Target, an F5/8 type C domain-containing protein from Archelosauria: MRKSHCRWQRIPKGNHPTGNESLPRGPGKSSPASTSPSSAPSLPFLQVFFGNVDATEVKDNRFNPPIIARYIRLHPTHYSIRTTLRMELIGCDLNSCSMPLGMENKSISNQQISASSYSENMFSSWAPSQARLNLQERSNAWKPKVNSPNEWLQVDFEKIMRVTGIVTQGAKNIFSNMFVKEFAVSSSQDGSRWTPVLQDGEEKIFKGNQNHFSTVVNSLDPPLFARYLRIHPRRWQNHIALRTEFLGCDTQQTY

Starting minibinder, 88 residues: DEDDILIIKIDDNGEGILKNYKYDDDIDELIVIYKGKTYTLKPDAEEDIIDNEDDSVEIKLDDEYKLILSMTDDGDLKAKVEEIKKKN

Folding the sequences together gives this model.
């Protein structure tokens, strides 16, 4: 199991508790969650050790912030069921491949972000480097020079990444809420040849924002594997303005 | 804010200014008063709001006039009413 995503070879937990166990009260509790608080043996042990064991699976384990929890699962532990289920396998490098790739925290440098054009004047610049999610500056987004479906914003990840999501956000100018309502995506491995993301053989149109401040997440399924991505606005309110983040993980496809 | 409506009065020269405008506030309406007429503008309206490259914003008031908004270096909101050129 290569780095998959998470989730899965979960251990049923039947036998690696440790520590704090006084637990569960009864089986059969059909509804889980809201359960009492006490049902928490709590989480803390969910992660239990993955018992190195094999048998247990799995080491790939699970959940971040490790341990990952969530669930409860269920847990059989007091039920005599046991390892039978072994379906989910754990991974280590990434649980879900949906980490921010670096627009907001600036690990993607300004030089890695480019665009077809951008607006600027003596006192402000809506440059591609301003297209960072949640940027709090006066010119806090990329804004191209004109409103045209031929404009695009590009990021160079500098290596092939597995991209699983795109987050978009608009911006505000004086009394004008600006945001991209729909967009298309294309990807490239070399920066020269571009492959559009398609759905049923036609350009896929992603639904973007409906206001200037909220973020909207679009999943990419299947994921894109690419070094370069472009976002191509197709519909917008007032003016194209875009802040963005990309979700994904490094790809390590070695077999 | 409980009161998200701003009012600006345009003088006979077609100019107005609103001091202490907070750019970051979400404003629901801007009421513009010019030569006895009142116009109510909304930033989310589908009307033609044009964002210019110099960050000024143009909004159509009626068939004869448009409003141009910009910020001064002192942080005030400046408004100017201009005639819309007829298409011919």
């Amino acid at each position: 199991m290569r780095k998959s995503h998470c989730r899965w070879q979960r251990i049923p937990k039947g036998n690696h508790p440790t520590g704090n166990e006084s637990l569960p009260r009864g089986p059969g509790k059909s509804s889980p969650a809201s359960t009492s608080p006490s049902s928490a043996p709590s989480l803390p042990f969910l992660q239990v050790f993955f018992g190195n064991v094999d048998a247990t699976e799995v080491k790939d384990n699970r959940f971040n912030p490790p341990i990952i929890a969530r669930y409860i699962r269920l847990h059989p532990t007091h039920y005599s069921i046991r390892t039978t289920l072994r379906m989910e396998l754990i991974g280590c490098d990434l649980n879900s491949c949906s980490m921010p790739l670096g627009m907001e925290n600036k690990s993607i440098s300004n030089q890695q972000i480019s665009a077809s054009s951008y607006s600027e004047n003596m006192f402000s610049s809506w440059a591609p480097s301003q297209a960072r999610l949640n940027l709090q500056e006066r010119s806090n987004a990329w804004k191209p020079k004109v409103n045209s479906p031929n404009e695009w914003l590009q990021v160079d990840f500098e290596k092939i990444m597995r991209v699983t999501g795109i987050v978009t956000q608009g911006a505000k100018n004086i009394f004008s809420n600006m945001f991209v309502k729909e967009f298309a995506v294309s990807s490239s491995q070399d920066g020269s040849r571009w492959t559009p993301v398609l759905q049923d053989g036609e350009e896929k149109i992603f639904k973007g924002n409906q206001n200037h401040f909220s973020t909207v997440v679009n999943s990419l399924d299947p994921p894109l594997f690419a070094r370069y991505l472009r976002i191509h606005p197709r519909r917008w309110q007032n003016h194209i303005a875009l802040r963005t983040e990309f979700l994904g993980c490094d790809t390590q496809q070695t077999y | 804010d409980e009161d998200d409506i701003l009012i600006i009065k345009i003088d006979d020269n077609g100019e107005g200014i609103l001091k202490n405008y907070k750019y970051d506030d979400d404003i629901d309406e801007l009421i513009v008063i010019y030569k006895g007429k009142t116009y109510t503008l909304k930033p989310d309206a589908e009307e033609d709001i044009i964002d210019n490259e110099d960050d000024s914003v143009e909004i159509k008031l009626d068939d004869e006039y448009k409003l141009i908004l910009s910020m001064t270096d002192d942080g005030d909101l400046k408004a100017k009413v201009e005639e819309i050129k007829k298409k011919n």

The site centers on the target stretch from Lys172 to Met178, where Ile174 and Phe175 meet hydrophobic binder side chains and Asn173 and Ser176 offer hydrogen bonds. Around it lie the target's Trp126 and the basic Arg138, Lys143 and Lys145. All structures and outcomes here are model predictions, not experimental measurements. Each round is compared with the reference, the best design so far.

Round 1 swaps binder Ile27 to Pro, and predicted binding is improved. The isoleucine rests against target Phe175, whereas the proline makes no lasting contact. Nearby, binder Tyr23 trades contacts with target Asn173 and the Lys172 backbone for Glu137, and binder Asp26 meets Lys172. Proline may help by restricting the loop's shape. The swap is kept.

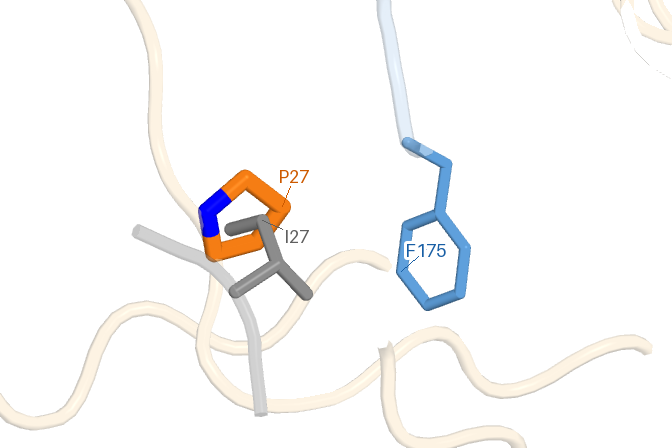
Ile27 to Pro beside target Phe175, with the old side chain gray, the new one orange and target residues blue. The close-ups each come from a single predicted structure, whose polar contacts are dashed; the text goes by what most predictions agree on, which may be fewer bonds.

Round 2 changes Ile49 to Met. The modelled interface improves. Isoleucine touches target Ser176; methionine also reaches Phe175 and Asn238, and its backbone hydrogen bonds to Asn238. The longer, flexible chain probably fits this surface better. Met49 joins the reference.

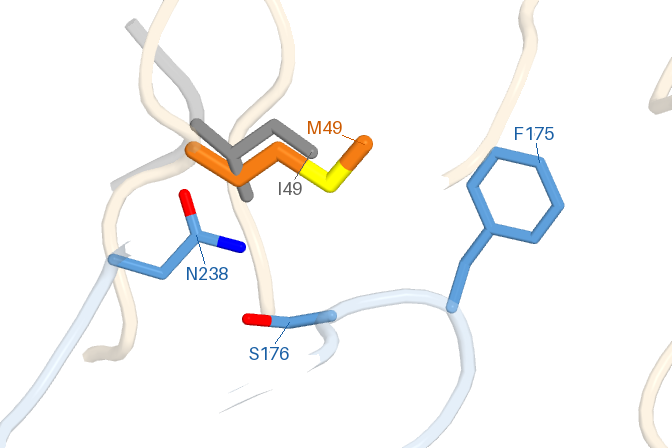
Ile49 to Met, with target Phe175, Ser176 and Asn238.

In round 3, Glu53 to Asp, predicted binding is weaker. The backbone hydrogen bond to target Asn121 survives, but the salt bridge to Lys145 goes, presumably because aspartate is too short. Glu53 stays.

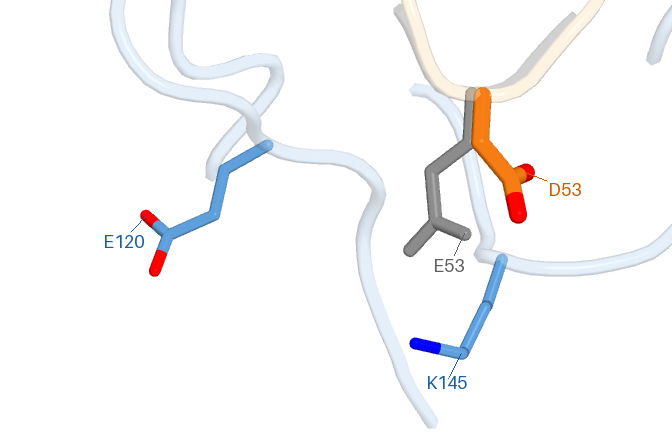
Glu53 to Asp, with target Glu120 and Lys145.

Round 4 combines Lys42 to Arg, Glu53 to Met and Ile59 to Thr, and the modelled interface deteriorates sharply. Neutral Met53 cannot pair with target Lys145 and only grazes Asn121, while binder positions 42 and 59 lose their faint contact with target Phe175. Threonine might also disturb the binder's core, but the effects cannot be separated. None of the swaps is kept.

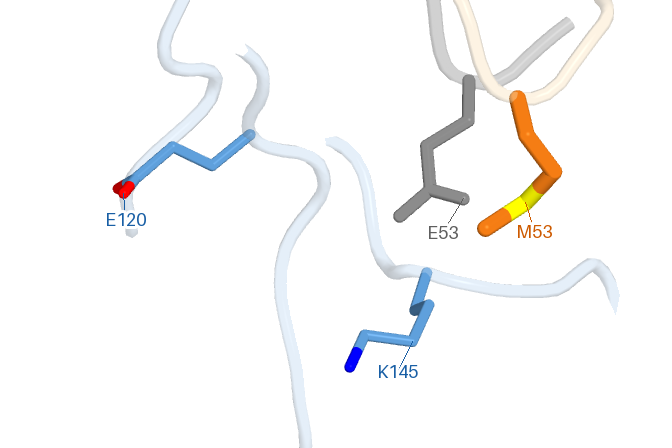
Glu53 to Met, with target Glu120 and Lys145.

Round 5 takes Glu29 to Ile. Predicted binding is reduced. Glutamate only brushes target Phe175 and isoleucine has no regular partner, so local contacts explain little. Elsewhere, despite some new contacts, binder Tyr23 and Met49 lose backbone hydrogen bonds to target Lys172 and Asn238, suggesting a shifted fit. The swap is dropped.

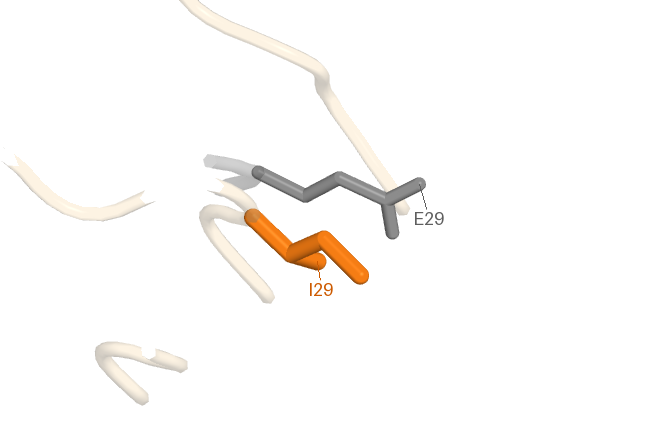
Glu29 to Ile, with no target residue near enough to draw.

Round 6 pairs Leu6 to Ile with Ala45 to Thr, and predicted binding is stronger. Position 6 stays out of the interface, and either residue at 45 just skims target Gln237. The contacts do not explain the gain or show which swap matters. Both carry forward.

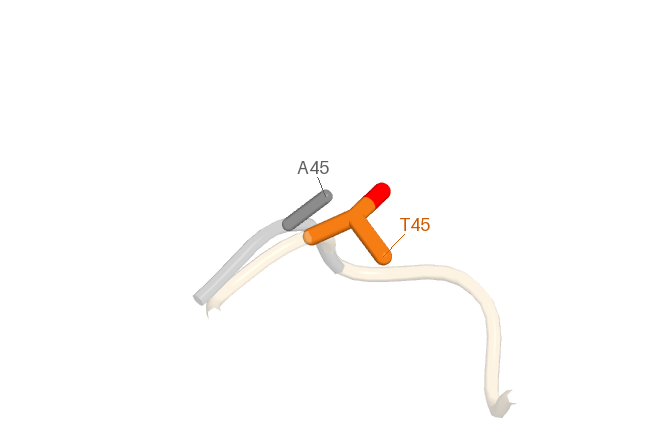
Ala45 to Thr, with no target residue within drawing range.

With Asp51 to Asn in round 7, predicted binding is essentially unchanged. The amide keeps the hydrogen bonds to target Asn173 and Ser176 and the contact with His239, though not with Met178. The charge appears dispensable. The reference retains Asp51.

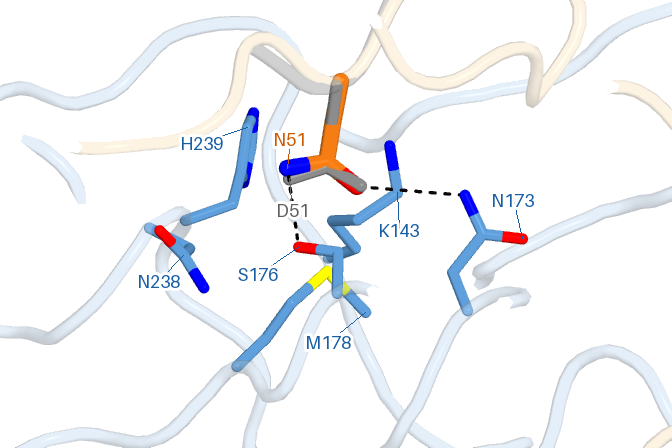
Asp51 to Asn among target Asn173, Ser176, Met178 and His239.

Round 8 tries Asp51 to Asn together with Met71 to Leu. The modelled interface holds about level. Asn51 preserves the aspartate's partners, and leucine, like methionine, lies against target Arg138 and Ile174. A new hydrogen bond from binder Asp48 to target Gln237 brings no evident benefit, and the reference stands.

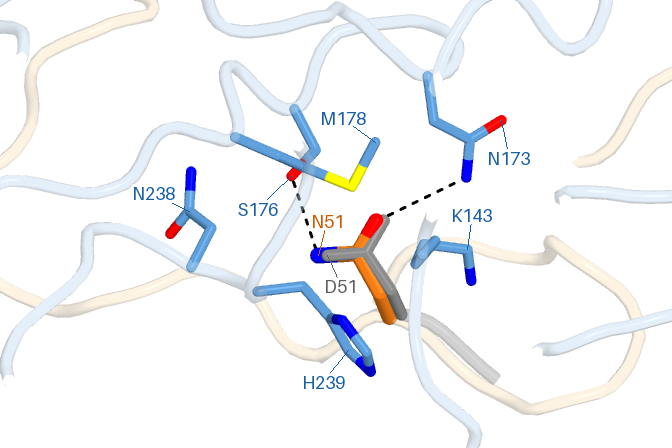
Asp51 to Asn, with target Lys143, Asn173, Ser176 and His239.

Round 9 makes Met71 to Leu alone, leaving predicted binding about the same. Either hydrophobic chain seems able to cover target Arg138 and Ile174, while binder Met49 loses its packing against target Asn238. The swap is not adopted.

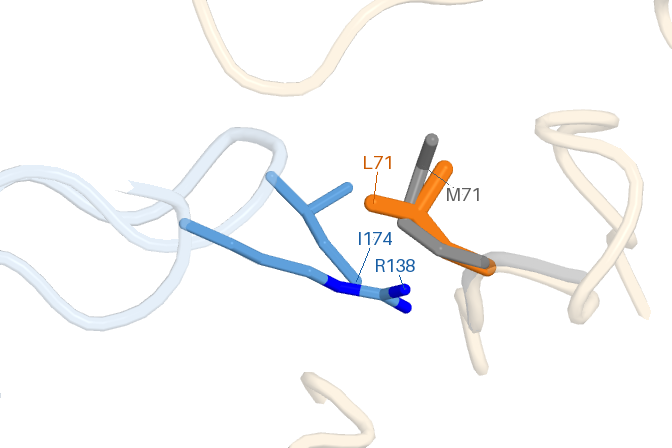
Met71 to Leu, with target Arg138 and Ile174.

Round 10 combines Asp51 to Asn, Met71 to Leu and Gly75 to Asp. Predicted binding is improved. The first two were neutral together, which points to Asp75, at least in their company. Like glycine, it has no persistent target contact, but target Arg138 gains a hydrogen bond with the binder's Leu71 backbone and a salt bridge with binder Asp73. Replacing a flexible glycine may settle this turn against the arginine. All three swaps enter the reference.

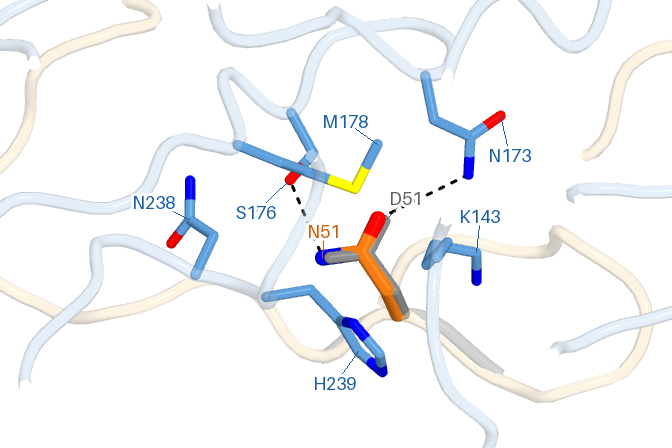
Asp51 to Asn, with target Asn173, Ser176, Asn238 and His239.

Round 11 brings Tyr23 to Phe and Leu71 to Trp, and predicted binding is far weaker. In the reference, both residues lean on target Arg138. The variant cannot be placed reliably, so its contacts are unknown. The bulky indole may crowd this patch, or the lost hydroxyl may matter. Both swaps are discarded.

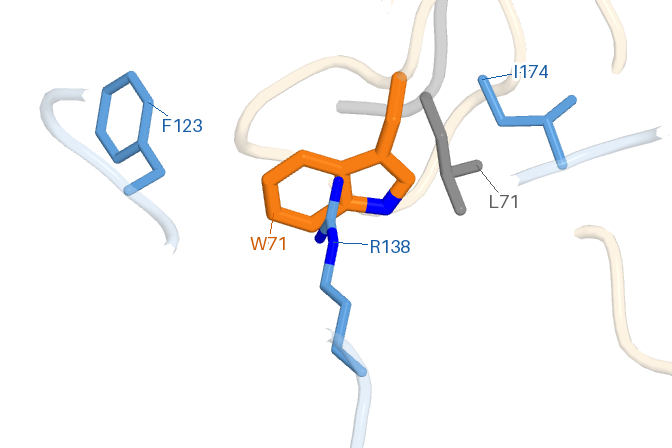
Leu71 to Trp, with the variant laid onto the earlier pose near target Phe123, Arg138 and Ile174.

In round 12, Glu53 to Lys and Asp55 to Gly, the modelled interface deteriorates. Position 53 keeps its backbone bond to target Asn121, by now its only steady contact. Glycine retains the backbone bond to target Asn173 but forfeits the aspartate's hydrogen bonds to Asn121, Ser124 and Trp126 and its salt bridge to Lys143. That loss is a likely cause, though the new lysine could also be repelled by the target's lysines. Neither swap is kept.

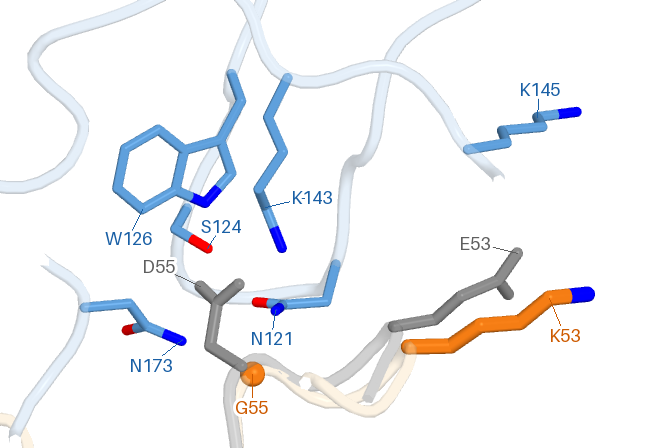
Asp55 to Gly and Glu53 to Lys, with target Asn121, Ser124, Trp126, Lys143, Lys145 and Asn173.

Round 13 returns Asn51 to Asp, with no clear change in predicted binding. Both residues hydrogen bond to target Asn173 and Ser176, again suggesting that charge matters little here. Asn51 remains.

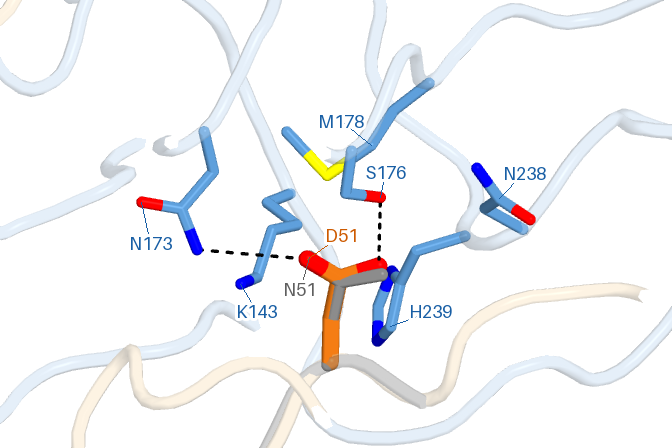
Asn51 to Asp among target Asn173, Ser176, Met178 and His239.

Round 14 swaps Asp54 to Ala, and the modelled interface improves. Aspartate hardly reaches target Asn121, whereas alanine nestles against Ser119 and Glu120 and forms a backbone hydrogen bond to Trp126. Removing a negative charge near Glu120 plausibly allows a closer approach. Farther off, binder Pro43 pairs its backbone with that of target Asn177, while binder Leu41 and Met49 leave target Phe175. The swap is kept.

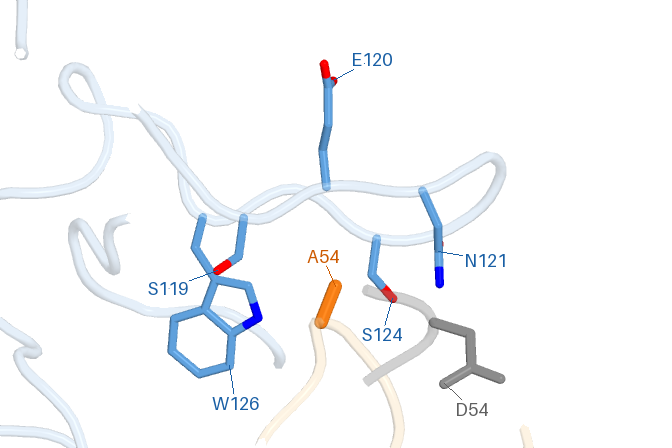
Asp54 to Ala, with the old binder laid onto the new pose near target Ser119, Glu120, Asn121, Ser124 and Trp126.

The round 14 design is the best overall, with predicted binding far stronger than the start and a confidently modelled interface. It carries Ile6, Pro27, Thr45, Met49, Asn51, Ala54, Leu71 and Asp75. In its model, binder Asn52 takes over from position 51 at target Asn173 and Ser176, binder Asp55 bonds only to target Asn121, and binder Pro27 touches target Phe175.

Final sequence: DEDDIIIIKIDDNGEGILKNYKYDDDPDELIVIYKGKTYTLKPDTEEDMINNEADSVEIKLDDEYKLILSLTDDDDLKAKVEEIKKKN

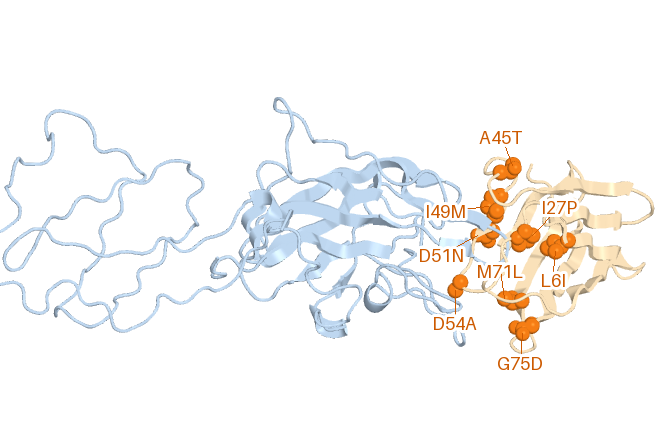
The whole final complex, target pale blue and binder pale orange, with side chains that differ from the start as orange spheres.

The predictions favor a binder that surrounds target Ile174 and Phe175 with hydrophobic residues, here Pro27, Leu30, Pro43, Val57 and Leu69, with methionine preferred to isoleucine at 49. Target Asn173 and Ser176 suit a short hydrogen-bonding side chain at binder position 51 or 52. Target Arg138 is served by binder Tyr23, leucine or methionine at 71, and Asp73, apparently aided by aspartate at 75. In the loop facing target Glu120 and Trp126, the models prefer a small, neutral Ala54 between Glu53 and Asp55. They disfavor shortening Glu53 and placing isoleucine at 29, as well as the combinations that strip acids from 53 and 55 or join Phe23 with Trp71.